Side-chain preferences of a minibinder against a bacterial mRNA interferase

The target is a bacterial mRNA interferase, with the sequence: MIKRGEIYLVDWSPGRGSEQTGLRPALVLQNDTGNKFSTTTIVAAVTTTSGKTYPFQVHLEPDECGLSKPSTVLLEQILTVDKRRLVKKIGQIGPGKLYEVEKVIHNSLGLSF

The starting minibinder has the sequence: QPVEAFPREFAKQLSEDERKATIIVLKILLGEPTEKEIESALDADKKLQKAAARLLKKNPKDKIAQDGMAMLKAFRKNFEAMLAALRAKRQ

Computed backbone of the complex, before any changes:
Amino acid sequence: MIKRGEIYLVDWSPGRGSEQTGLRPALVLQNDTGNKFSTTTIVAAVTTTSGKTYPFQVHLEPDECGLSKPSTVLLEQILTVDKRRLVKKIGQIGPGKLYEVEKVIHNSLGLSF
Amino acid sequence: QPVEAFPREFAKQLSEDERKATIIVLKILLGEPTEKEIESALDADKKLQKAAARLLKKNPKDKIAQDGMAMLKAFRKNFEAMLAALRAKRQ
């Protein structure tokens, strides 16, 4: 059902102390074996682009992801979420952007490469 | 389950060998791993949990280490589910 490279609106549960409202976009990073058999998946936050894209982020044009506005994948914000929190598929990226995401993840962890 | 930030801030507190383990864990989660690669990720995850425990021993209120530990435990469950699924396919 959930597949790597898809973009979902994710339902933030009420956190500790602070209210988190509404749904936020996130890119599914976890491979499809994990997506099929685990109760959780792994995502990166996605936001509307509002400035420069930093080296640990990936830029998405609307025609690259199916979103209505230019967007940025925040690879400094990789999160595990219960699959039930993924409410609605709103987009998808292709293999080329997935490769770019993998490269950026590798580089951001070390900042050495 | 809470939403945890990983890996950048956690990785800053790690040794070079521990950062290599982080790369192994994430590469396996993001790719199409073999059983042997998942077993390597389980070993890497165990190493990273020991690193998180070391940081929490120094400062039990280290929120980045707390969040890192929680995420590593979630990763381990995913690796175990993937490994079980791949082993079932061999039968």

Every structure and binding outcome described here comes from computational prediction rather than measurement.

Round 1 applies L29Y/M82L. Binder L29, in helix 2, rests against target I42 and hydrogen bonds through its backbone to target N31, while M82, in helix 4, covers target T33 and G34. Predicted affinity is far lower, and the starting design remains the baseline. No reliable binding arrangement emerges. Tyrosine may be too bulky for this site, but either edit could be responsible.

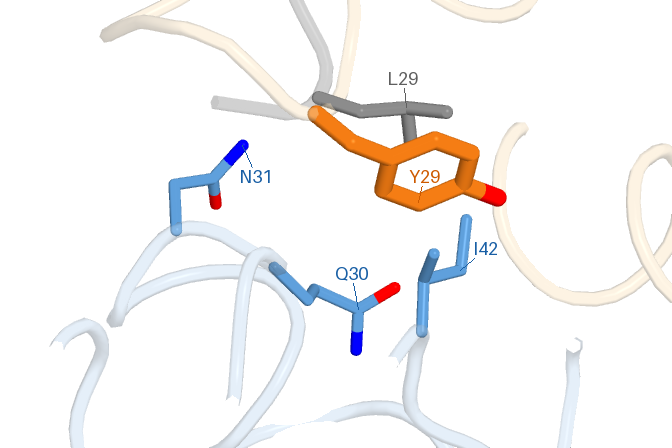
L29Y beside target Q30, N31 and I42, with the old side chain gray, the new one orange and target residues blue. The close-ups each come from a single predicted structure, whose polar contacts are dashed; the description keeps to bonds found in a majority of the models.

Round 2 makes F6N at a loop residue whose backbone hydrogen bonds to target I78. The calculation strongly favors this edit, which enters the baseline. N6 lies against target E76, binder P2 gains contact with target V81 and R85, and binder V3 pairs its backbone with target T80. The smaller, polar residue may let the neighboring strand settle along the target's strand.

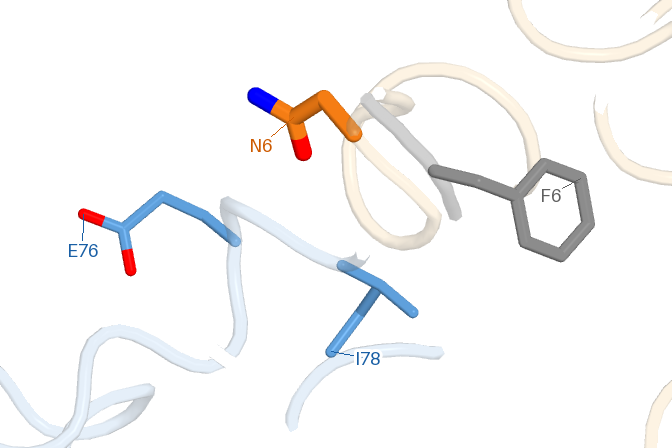
F6N with target E76 and I78.

In round 3, R19F/E32D changes a helix 2 arginine that grazes target L109 and L111, and a loop glutamate that hydrogen bonds to target D32 and T33 despite sharing the former's charge. The variant underperforms in silico and is dropped. F19 meets target L109, but binder D32 only brushes target N31. Aspartate, one carbon shorter, probably cannot reach the glutamate's partners, although R19F may share the blame.

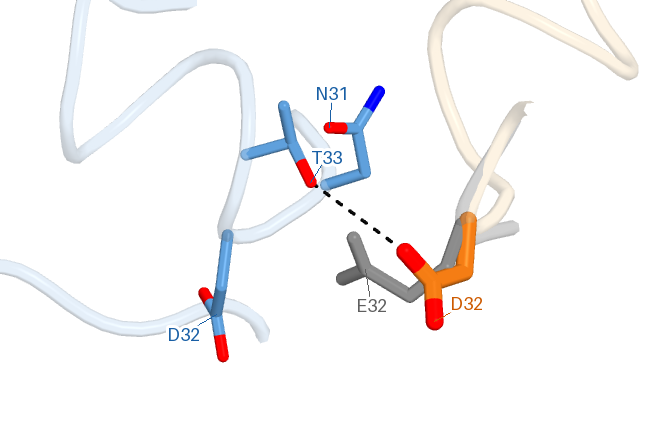
E32D with target N31, D32 and T33.

Round 4 tests P7F/I23L/E32D, altering the same glutamate along with P7 in helix 1, which touches target E76 and I78, and I23 in helix 2, which touches target L111. The result is expected to be a weaker binder and is set aside. L23 adds target H106 and F113, but F7 makes only glancing contact and binder D32 has no lasting partner. Lost loop hydrogen bonds are again a plausible cause, as is the missing proline.

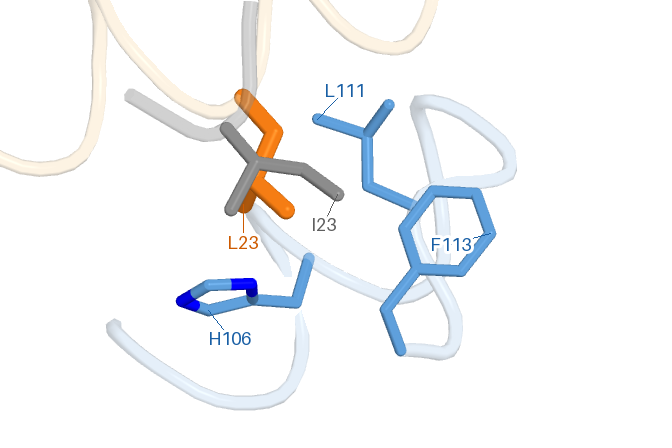
I23L with target H106, L111 and F113.

Round 5 introduces V3M/R8L/L26V. In the baseline, strand residue V3 pairs with target T80, R8 in helix 1 meets target F56 and S108, and L26 in helix 2 meets target I105 and L109. Predicted affinity is about the same, so the baseline stands. The binder shifts, pairing M3 with target D82 and placing L8 on target I78 and L109, while V26 retains only L109. New contacts may offset losses, which include the backbone bond from binder A5 to target I78.

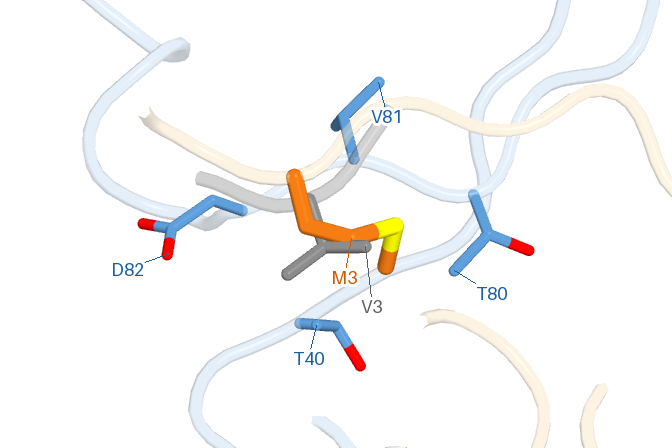
V3M with target T40, T80, V81 and D82, the old binder overlaid on the new pose.

In round 6, E4G removes a strand side chain lying on target L79. The calculation has no clear preference, and the edit is not kept. G4 only skims target I78 and L79, suggesting that the glutamate's packing contributes little.

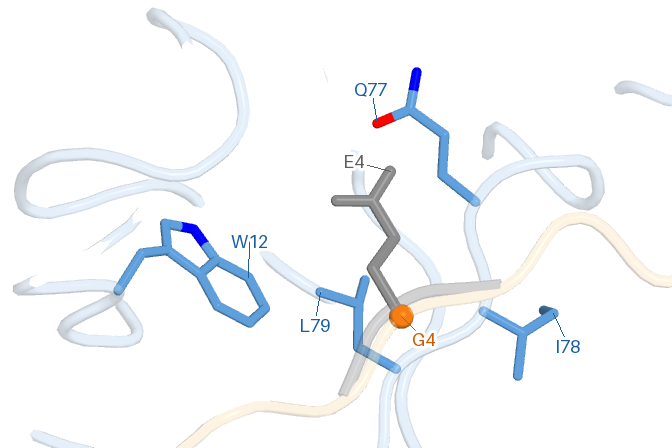
E4G with target W12, Q77, I78 and L79.

Round 7 makes A85G in helix 4, where alanine contacts target F37. Predicted affinity is higher, and the edit is carried forward. Glycine hardly reaches F37, but binder L86 now does. Although glycine usually destabilizes helices, removing the methyl group may let this one sit better against the aromatic ring.

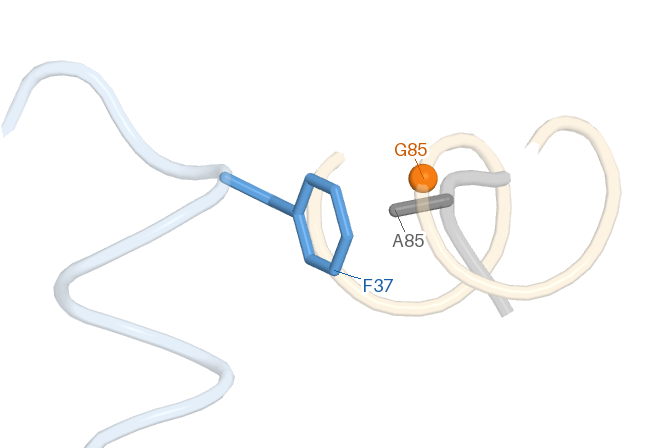
A85G with target F37.

Round 8 applies K63I/N78M, both in helix 4. K63 has no persistent target contact, whereas N78 hydrogen bonds to target Q30, S38 and T40. The variant performs comparably in silico and is not retained. I63 stays out of contact, and M78 nestles among target S38, T40, T41, I42 and T80, so broader packing may compensate for the lost hydrogen bonds.

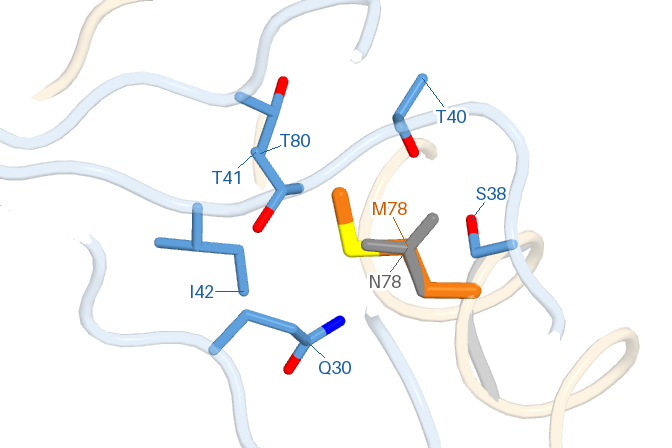
N78M with target Q30, S38, T40, T41, I42 and T80.

Round 9 brings T22L/L29V/G31R to helix 2 and the following loop. Binder T22 grazes target L109 and L111, while binder L29 and G31 bond through their backbones to target N31. The set is favored by the calculation and joins the baseline. L22 rests on target L109, V29 contacts target L29, Q30 and I42, and R31 forms a salt bridge with target E102, with the N31 bonds intact. Nonpolar packing and charge pairing could both contribute.

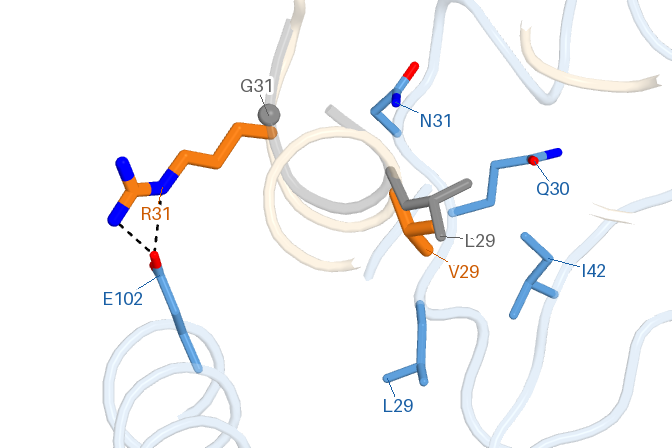
L29V/G31R with target L29, Q30, N31, I42 and E102.

Round 10 tests E4K/K20N. Binder E4 now forms a salt bridge with target R16 besides touching L79, and K20, in helix 2, brushes target L111. Predicted affinity is essentially unchanged, and neither edit is kept. K4 hydrogen bonds to target Q77, perhaps replacing one polar interaction with another, while N20 has no regular partner.

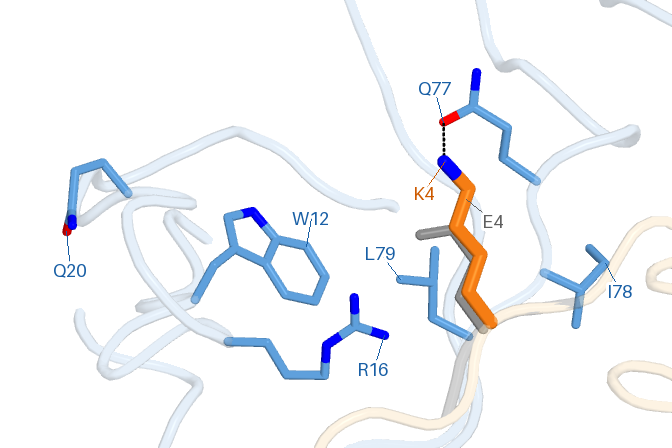
E4K with target R16, Q77 and L79.

In round 11, E4L replaces the same glutamate with a nonpolar residue. The variant is expected to bind about as well, and the baseline stays. L4 lies against target Q77 and L79, so the salt bridge to target R16 appears dispensable.

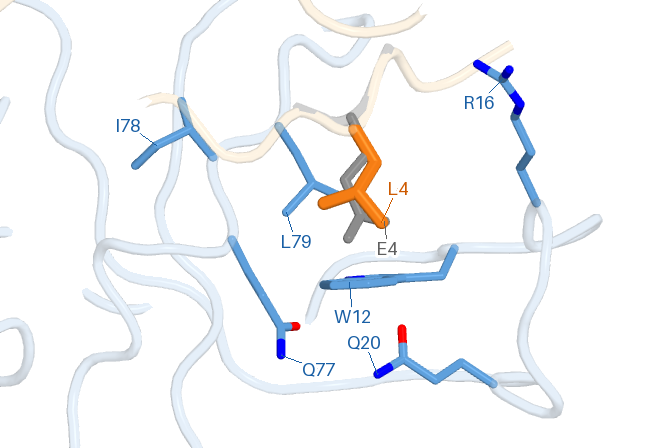
E4L with target R16, Q77 and L79.

Round 12 applies R19E/N78Y/M82E. R19 touches target L111, N78 bonds to target Q30, S38 and T40, and M82 covers target Q30, T33 and G34. The calculation strongly disfavors the combination, which is discarded. Y78 and E82 both hydrogen bond to target N31, the asparagine's bonds disappear, and E19 scarcely reaches the target. A rigid ring and a partly buried charge may suit this patch poorly, though no edit is isolated.

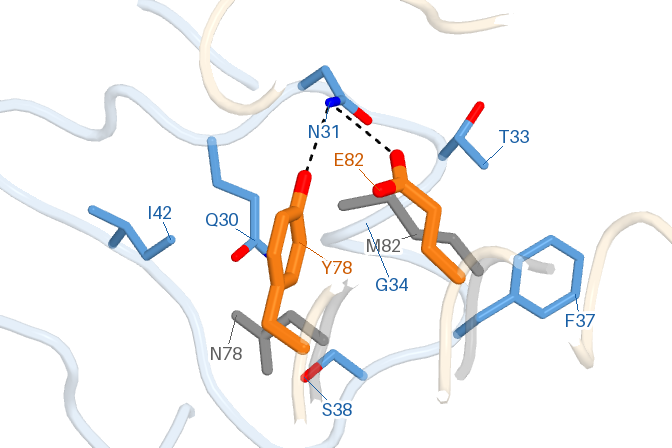
N78Y/M82E with target Q30, N31, T33, G34, S38 and I42.

Round 13 makes R19K/V29L, changing the arginine on target L111 and the valine on target L29, Q30 and I42. The pair roughly matches the baseline in silico and is not adopted. K19 keeps the arginine's contact, and binder L29 holds target N31 and I42. This suggests that round 9 owes more to T22L or G31R than to valine.

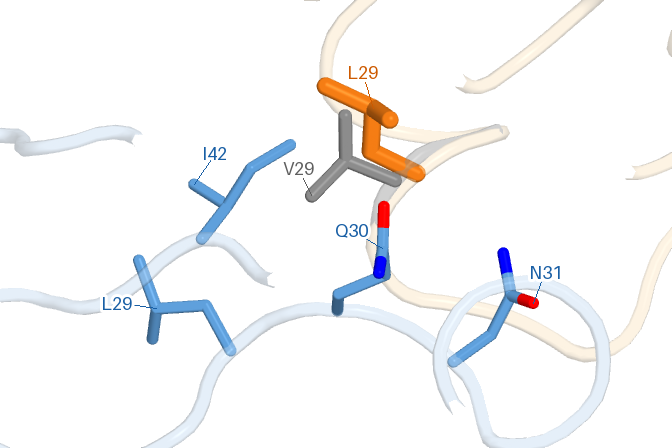
V29L with target L29, Q30, N31 and I42.

Round 14 introduces N6D/L30M/L86I. N6 touches target E76, and L86 now touches target T33. L30, ending helix 2, contacts target L29, E102 and I105 and bonds through its backbone to target R4. Predicted affinity is similar, leaving the baseline in place. Each replacement preserves these contacts, probably because its size is similar.

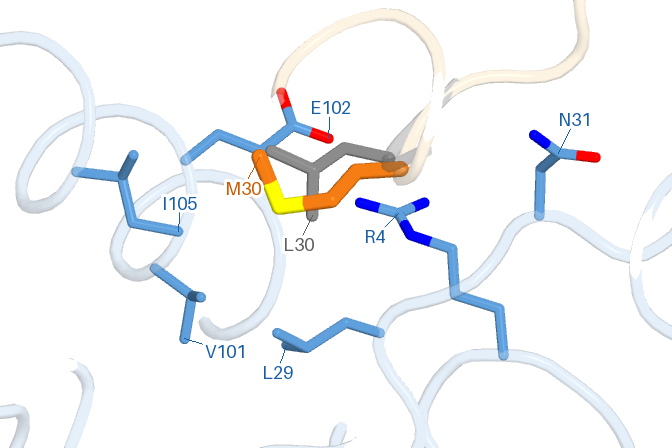
L30M with target R4, L29, E102 and I105.

Round 15 tests L26F/I28A in helix 2, where L26 rests on target L109 and I28 offers a backbone bond to target N31. This variant outperforms in silico and becomes the baseline. F26 spans target I105 and L109, A28 keeps the backbone bond, and binder K12 gains target F113. The ring plausibly fills the nonpolar surface better, although trimming residue 28 may also help.

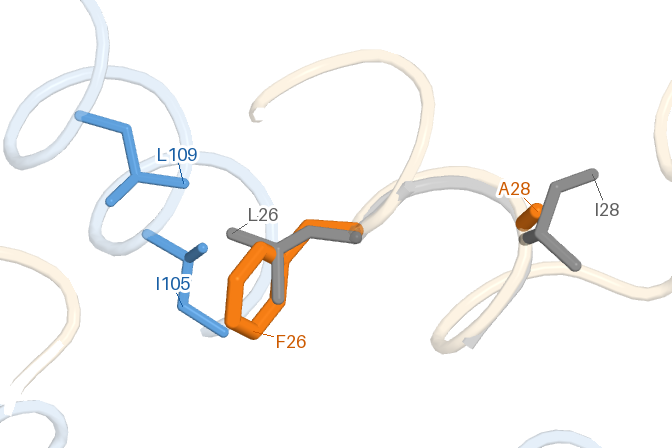
L26F/I28A with target I105 and L109.

In round 16, P2Y/E4G/R31K alters the loop proline on target V81 and R85, the glutamate on target L79 and the arginine paired with target E102. The calculation is indifferent, and the edits are left out. Y2 adds target W12, G4 loses most contact, and K31 preserves the salt bridge, suggesting that either positive residue serves.

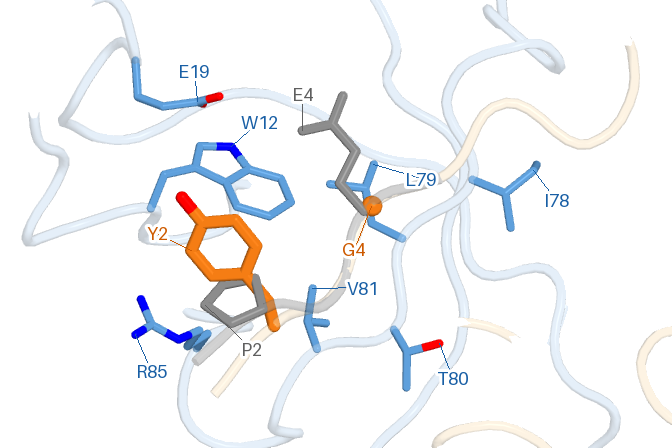
P2Y/E4G with target W12, L79, V81 and R85.

Round 17 makes R19Q, where arginine now only skims target L109, G110 and L111. Predicted affinity holds level, and arginine stays. Q19 settles against target G110 and L111, and binder E16 also reaches L111, but these added contacts do not explain the flat result.

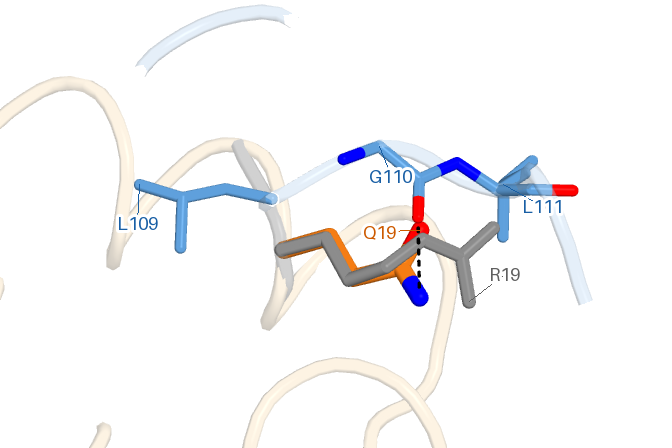
R19Q with target L109, G110 and L111.

The best design overall is that of round 15, which carries F6N/T22L/L26F/I28A/L29V/G31R/A85G and is expected to be a far stronger binder than the start. Its sequence is: QPVEANPREFAKQLSEDERKALIIVFKAVLREPTEKEIESALDADKKLQKAAARLLKKNPKDKIAQDGMAMLKAFRKNFEAMLAGLRAKRQ

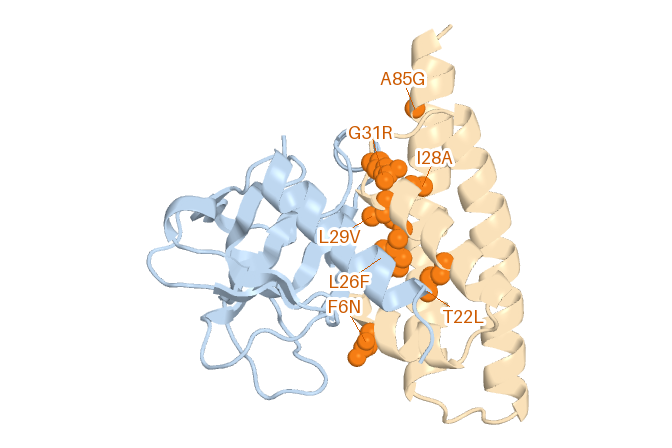
The final complex, with the target pale blue, the binder pale orange and side chains that differ from the start as orange spheres.

The predictions favor a binder whose strand pairs with target T80 and I78 through the backbones of residues 3 and 5, followed by a small polar residue rather than phenylalanine at position 6. In helix 2, they favor nonpolar side chains at 22, 23, 26 and 30 against target I105, H106 and L109, with room for a ring at 26. The backbones of binder residues 28, 29 and 31 hold target N31, with valine or leucine at 29 and a positive charge at 31 facing target E102. Helix 4 does well with asparagine or methionine at 78, methionine at 82 and glycine at 85, while strand position 4 is permissive.

The calculations argue against tyrosine at binder position 29 or 78, aspartate at 32, and replacing binder P7 or M82, though each of these cautions rests on edits made in combination.